# A nanobody on the helical face of an ACB domain

The nanobody covered a mostly helical surface of an ACB domain-containing protein from Agaricales, together with part of a connecting loop. This surface mixed aromatic and aliphatic side chains with lysines, glutamates and polar amides.

Target sequence: MRPFSSREFYIPRQSSSAIMSEAKFNKAVEIIQSLPKDGPVKPSQEDQLFFYARYKQATIGDVNTTRPGMLDFTGKAKWDAWASVKGTSKEDAYKQYVERLIEILKAAGDEASKKHIEEIEAA

Starting nanobody: QVQLQESGGGLVQAGGSLRLSCAGSGRNVSFYSMAWFRQAPGKEREFVSSINLDDGSTVYRDSVKGRFTIARDNAANAVYLQMNSLKPEDTAVYYCAASRWVFGPEYWGQGTQVTVSS

All structures and binding outcomes here came from computation, not measurement. Each mutant was built on and compared with the baseline, the best design up to that point. Numbering runs sequentially along each chain rather than following an antibody scheme, and residues belong to the binder unless assigned to the target.

## 1. Y32W

Y32, in CDR1, rested against target Y52. Carrying Y32W, the binder was predicted to attach less firmly. The indole reached both target Y52 and Y55, but W101 lost its hydrogen bond to target Q48. In this setting, the larger ring may have disturbed CDR3.

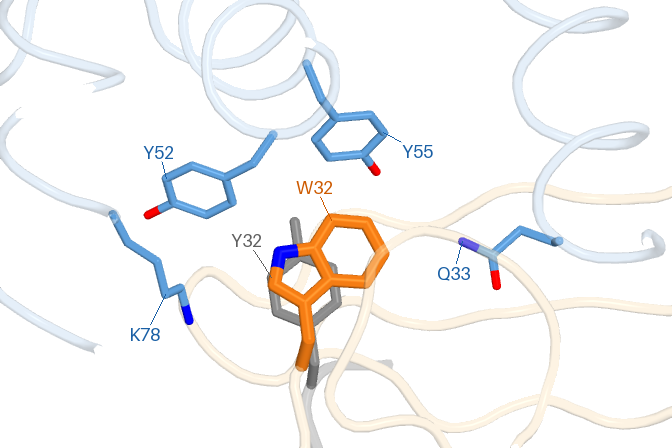
Y32W near target Y52 and Y55, with the old side chain in gray, the new one in orange and target residues in blue. These views use one predicted model apiece and draw its polar contacts as dashes; the text goes by what most predictions agree on, which may be fewer bonds.

## 2. S33V/D55Y/S57T

S33, in CDR1, had no consistent partner. In CDR2, D55 formed a salt bridge with target K56 and touched target I60, while S57 lay against target Y55 and hydrogen-bonded to it. Against the baseline, this mutant lost heavily on predicted affinity. It could not be placed reliably on the target, so no contacts revealed which mutation was responsible.

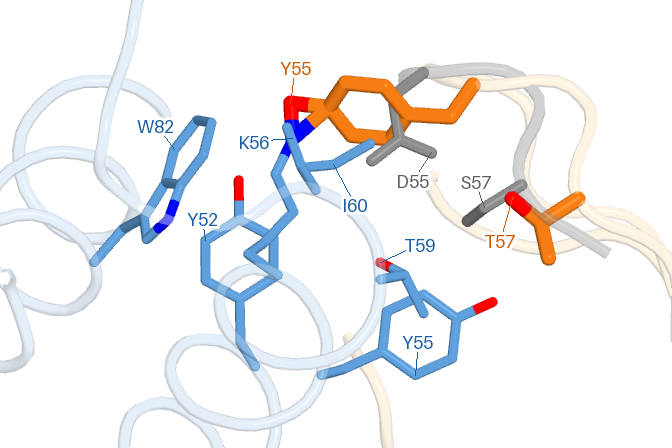
D55Y and S57T near target Y55, K56, T59 and I60.

## 3. N52Q/S57R/E106D

In CDR2, N52 grazed target Y55, the hydrogen-bond partner of S57. E106, in CDR3, lay against target K37. The prediction for N52Q/S57R/E106D was an improvement, and this mutant became the baseline.

Q52 packed against target Y55, while R57 hydrogen-bonded to target N26 and leaned on target T59. Target K37 gained a salt bridge with D106 and a hydrogen bond with the F103 backbone, although D55 left target I60. Longer reach in CDR2 and a better-placed carboxylate may both have helped.

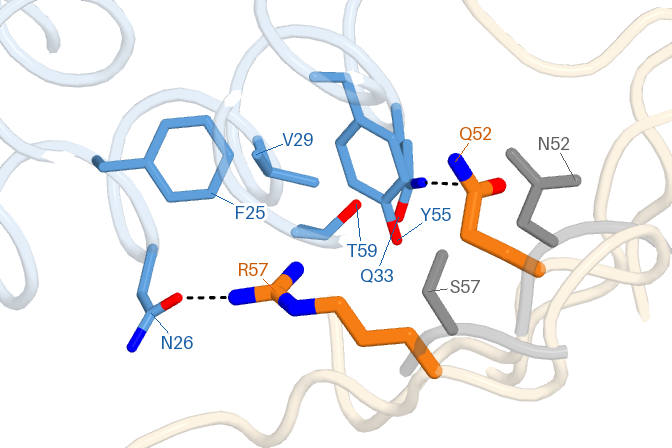
S57R and N52Q near target N26, Y55 and T59.

## 4. R57W/W101T

R57 contacted target N26 and T59, and W101, in CDR3, lay against target Q48 and K78. Carrying R57W/W101T, the binder was expected to attach far less firmly.

W57 packed against target Y55 and T59 without the hydrogen bond to target N26. T101 kept only target Q48, and the F103 backbone lost its bond to target K37. The added aromatic packing apparently could not repay these losses.

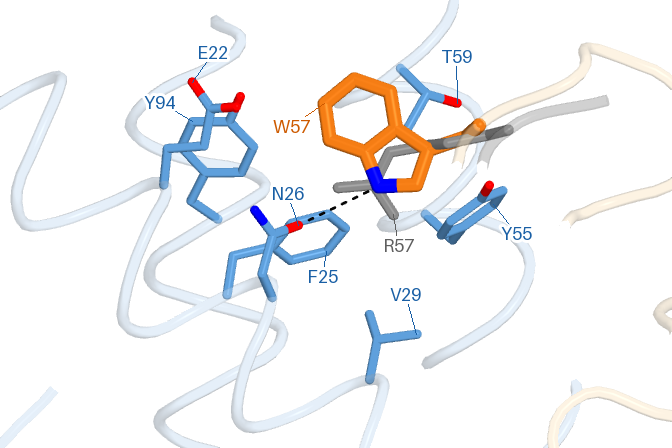
R57W near target N26, Y55 and T59.

## 5. Y32K/F103L/G104D

Y32 touched target Y52. In CDR3, F103 nestled among target I32, L35, P43, Q48 and F51, and G104 shared a backbone-to-backbone hydrogen bond with target I32. Against the baseline, the mutant lost greatly on predicted affinity.

No dependable binding arrangement emerged. Leucine may have underfilled the hydrophobic pocket, and aspartate may have crowded the close backbone approach, but neither was separated from Y32K.

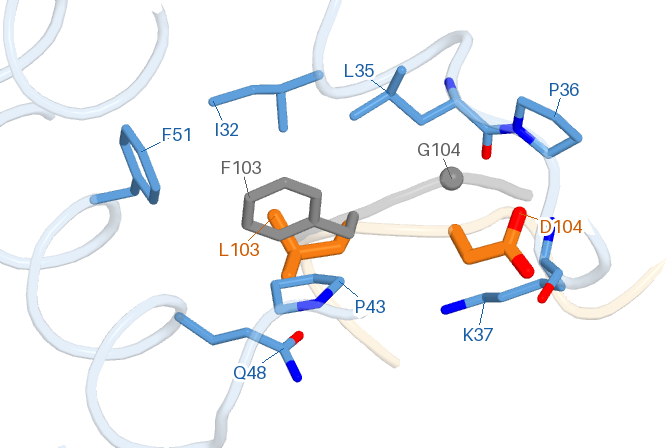
F103L and G104D, overlaid on the earlier design's pose, near target I32, L35, P43 and F51.

## 6. W101R/F103Y

W101 touched target Q48 and K78, while F103 occupied the largely nonpolar pocket. For W101R/F103Y, the prediction was a large regression from the baseline.

R101 only brushed target K37 and Q48. Y103 kept most of the pocket but traded target F51 for target K42. V102 left target Y52, and the D106 salt bridge broke. An added hydroxyl in the pocket, a positive charge near target lysines, or both may have displaced CDR3.

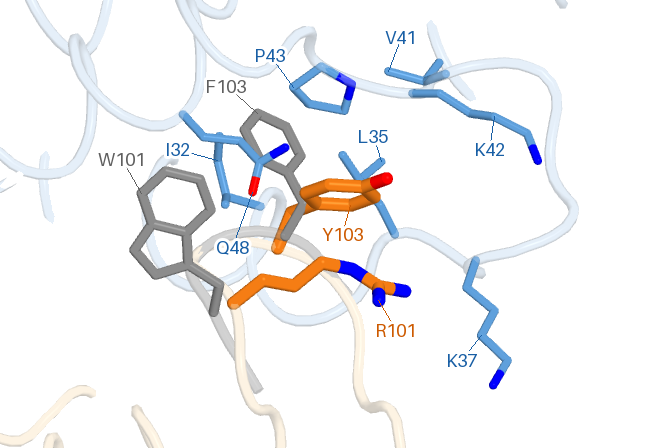
F103Y and W101R near target I32, K37, K42 and Q48.

## 7. S50P/P105R/D106T

S50, in CDR2, hydrogen-bonded to target Q33. In CDR3, P105 skimmed target Q33, L35 and K37, and D106 paired with that lysine. Carrying these mutations, the binder was predicted to attach much more weakly.

Its position on the target was uncertain. Proline lacks serine's hydroxyl, and the other mutations made the neighborhood of target K37 more positive; any of these could have contributed.

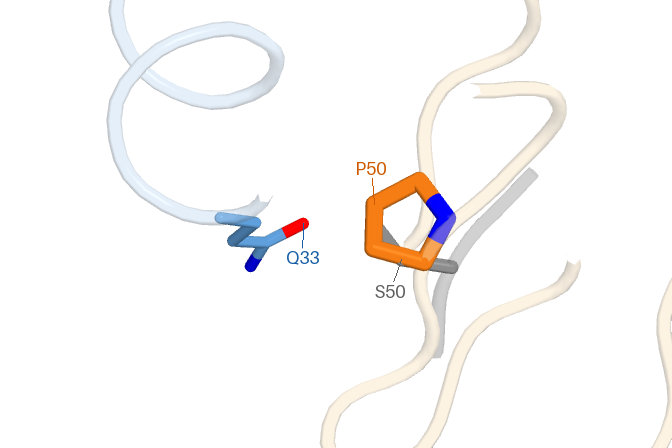
S50P, overlaid on the earlier design's pose, near target Q33.

## 8. R57A/D106Y

R57 engaged target N26 and T59, and D106 paired with target K37. Against the baseline, R57A/D106Y fell far behind on predicted affinity. The modelled complex was too uncertain to assign contacts. Alanine lacks arginine's reach and tyrosine lacks aspartate's charge, so polar anchoring was plausibly weakened in both loops.

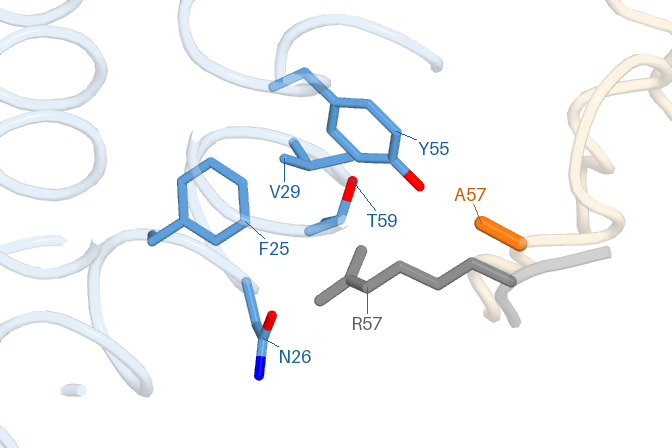
R57A near target F25, N26 and T59.

## 9. D55N

In this baseline, D55 made only glancing contact with target Y55, T59 and I60. The computed result for D55N was a regression. The amide grazed the same residues, while V102 lost its packing against target Q48. The local contacts did not explain the decline.

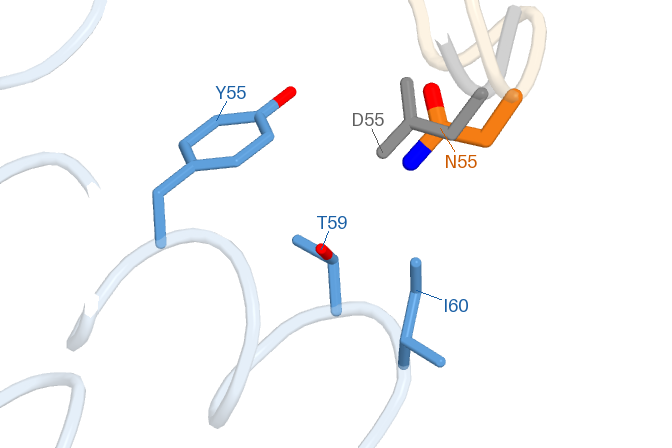
D55N near target Y55, T59 and I60.

## 10. W101Q

The W101 indole rested against target Q48 and K78. Carrying W101Q, the binder was predicted to attach about as firmly, and the baseline kept tryptophan.

Q101 stayed against target Q48 and hydrogen-bonded to target Q45. The V102 and F103 backbones gained bonds to target Q48, while V102 shifted its packing from that residue to target F51. New polar contacts apparently offset the missing ring.

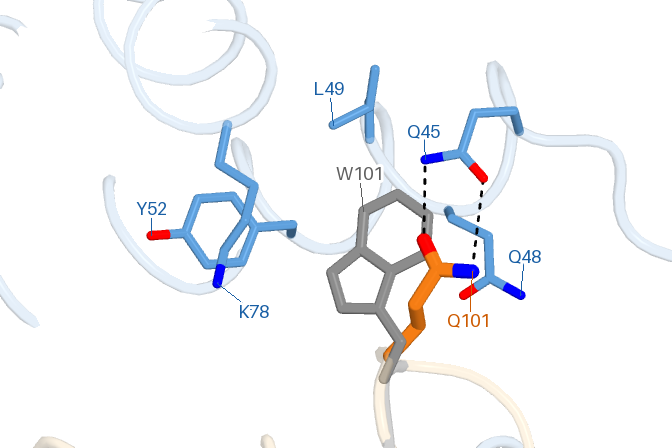
W101Q near target Q45, Q48 and K78.

## 11. Y32W/D54E

Y32 lay against target Y52, and D54, in CDR2, formed a salt bridge with target K56. Against the baseline, Y32W/D54E won on predicted affinity, and both mutations were carried forward.

W32 spanned target Y52 and Y55, and E54 preserved the salt bridge, although R57 left target T59 and V102 left target Q48. Y32W alone had been unfavorable with the same aromatic contacts, so the difference probably lay in the longer acid, the mutations inherited from mutant 3, or both.

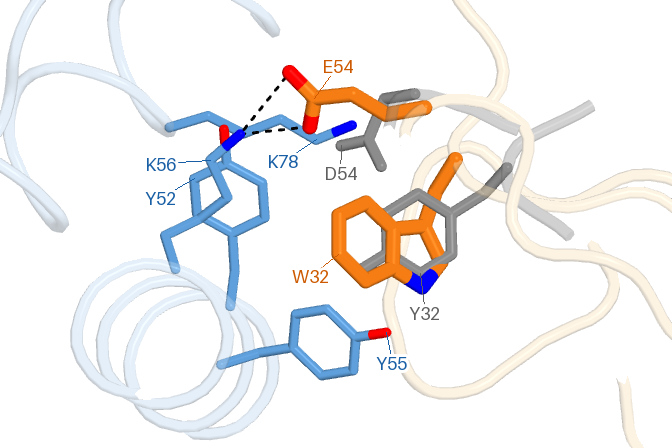
Y32W and D54E near target Y52, Y55 and K56.

## 12. D55T

D55 now lay against target Y55 and hydrogen-bonded to it. D55T registered as a predicted improvement and joined the baseline.

T55 packed against target I60, while R57 regained target T59 and V102 regained target Q48. Asparagine had also removed the charge, in an earlier baseline, without benefit, so threonine's compact, methyl-bearing shape was the likelier advantage.

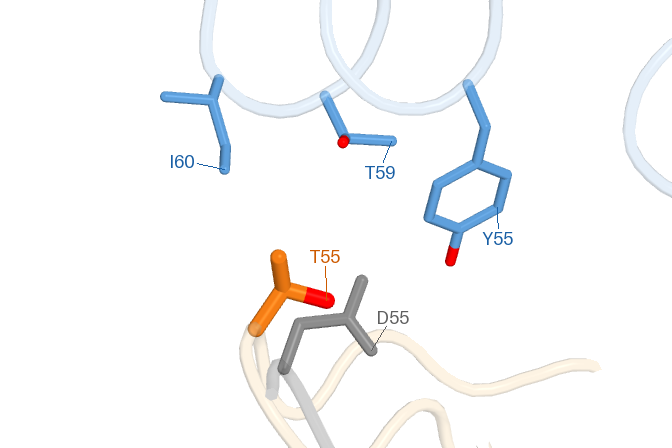
D55T near target Y55, T59 and I60.

## 13. E54D/R57S

E54 paired with target K56. R57 by now formed a salt bridge with target E22, hydrogen-bonded to target N26 and lay along target F25 and T59. Carrying both reversions, the binder was expected to attach less firmly.

D54 kept its salt bridge, but S57 merely grazed target Y55 and T59, and V102 left target Q48. The contacts suggested that arginine's reach was missed, although the shorter acid may also have mattered.

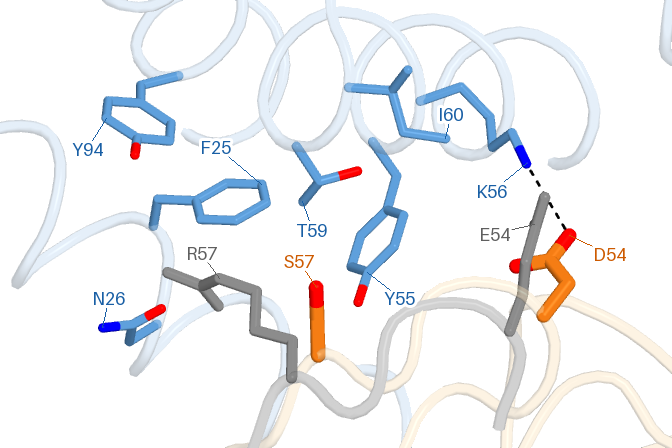
R57S and E54D near target F25, N26, K56 and T59.

## 14. T55G/V102E

T55 touched target I60, and V102, in CDR3, sat against target Q48 and Y52. Against the baseline, T55G/V102E lost by a wide margin on predicted affinity.

G55 had no lasting contact. E102 lay among target F51, Y55 and Y97, hydrogen-bonding to the last. The R100 backbone bonded to target K78 and W101 reached target T74, but the R57 salt bridge and the G104 backbone bond disappeared. A carboxylate among aromatic rings may have rearranged CDR3, compounding the lost threonine contact.

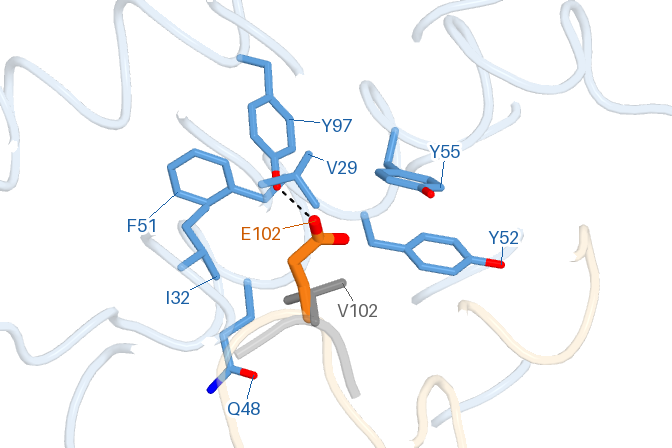
V102E near target F51, Y52, Y55 and Y97.

## 15. V59N/V102T

V59, in CDR2, covered target V29 and E30, while V102 touched target Q48 and Y52. The prediction for V59N/V102T was a step back from the baseline.

N59 and T102 hydrogen-bonded to the backbones of target N26 and Q48, respectively. T102 also packed against target F51 and Y52, while R57 left target F25. The new bonds may not have repaid the lost packing and the cost of stripping water from polar groups.

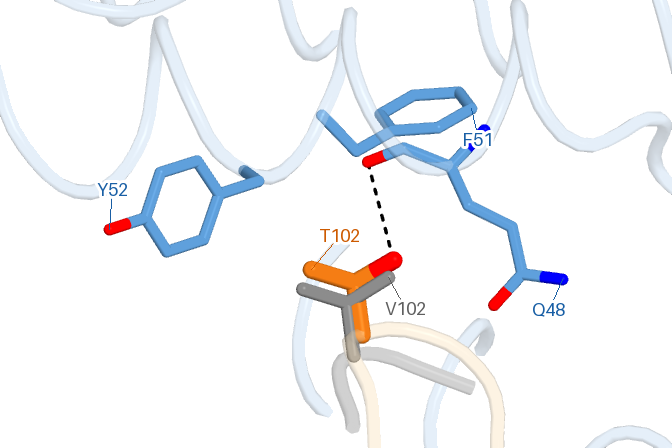
V102T near target Q48, F51 and Y52.

## 16. W32M/D106Y

W32 spanned target Y52 and Y55, and D106 paired with target K37. Carrying W32M/D106Y, the binder was predicted to hold far less firmly. No trustworthy placement was found. The parallel with mutant 8 cast suspicion on D106Y, but it was never tested alone, and losing the indole could also have hurt.

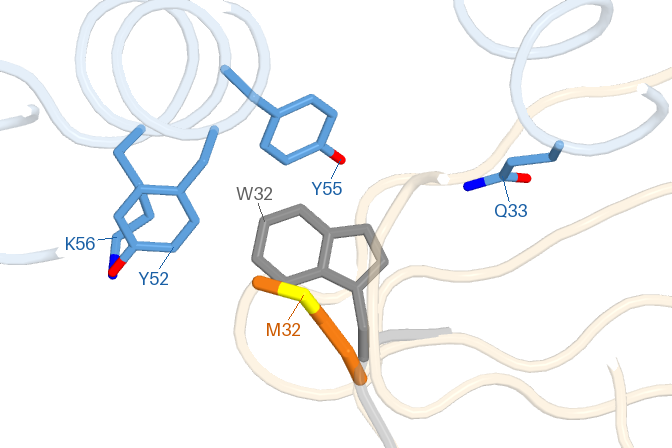
W32M, overlaid on the earlier design's pose, near target Y52 and Y55.

## 17. V102G

V102 packed against target Q48 and Y52. For V102G, the computed result was a large regression from the baseline.

G102 only brushed target I32 and Q33, F103 left target L35, and W101 picked up target T74. Valine probably both filled space and steadied CDR3, which flexible glycine could not do.

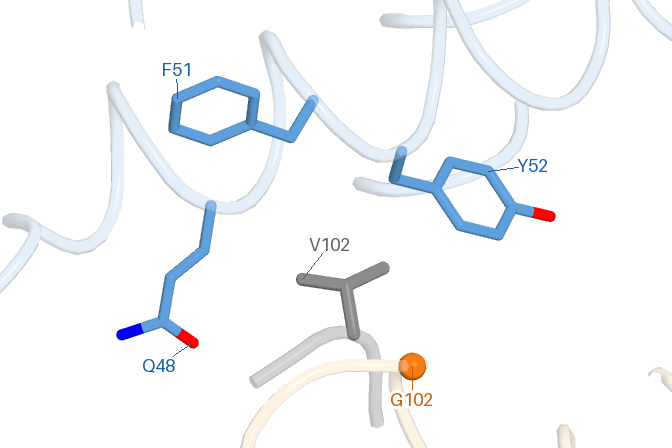
V102G near target Q48, F51 and Y52.

## The final design and the target's preferences

The best design was mutant 12, which carried Y32W/N52Q/D54E/D55T/S57R/E106D relative to the start. It was predicted to bind far better than the starting nanobody, with a confidently modelled interface.

Final nanobody: QVQLQESGGGLVQAGGSLRLSCAGSGRNVSFWSMAWFRQAPGKEREFVSSIQLETGRTVYRDSVKGRFTIARDNAANAVYLQMNSLKPEDTAVYYCAASRWVFGPDYWGQGTQVTVSS

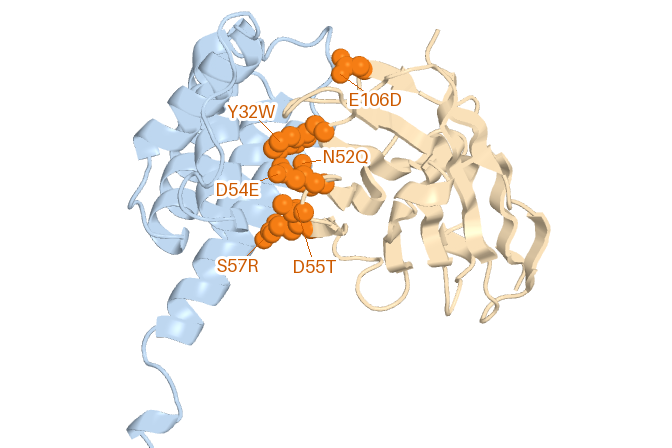
The final complex, with the target in pale blue, the binder in pale orange and side chains that differ from the start as orange spheres.

The predictions favored a closely fitted, nonpolar CDR3 core: V102 against target Q48 and Y52, F103 in the pocket lined by target I32, L35, P43 and F51, and G104 bonded to the backbone of target I32. Of these, only V102 was probed alone. Position 101 accepted tryptophan or glutamine.

Around that core, they favored complementary charges: acids at 54 and 106 facing target K56 and K37, and arginine at 57 reaching target E22 and N26. Threonine at 55 suited target I60, and Q52 and W32 packed against the target's tyrosine patch, although W32 was favored only in combination. S50 bonded to target Q33, V59 covered target V29, and framework F37 and F47 rested against target S34 and E30, respectively.

The predictions disfavored glycine at 102 and asparagine at 55. Combined mutations also argued, less conclusively, against polar replacements for V59 and V102, alterations to F103 or G104, and removal of the charges at 57 and 106. New hydrogen bonds or larger rings were no guarantee of a predicted gain, since they often came at the expense of contacts elsewhere.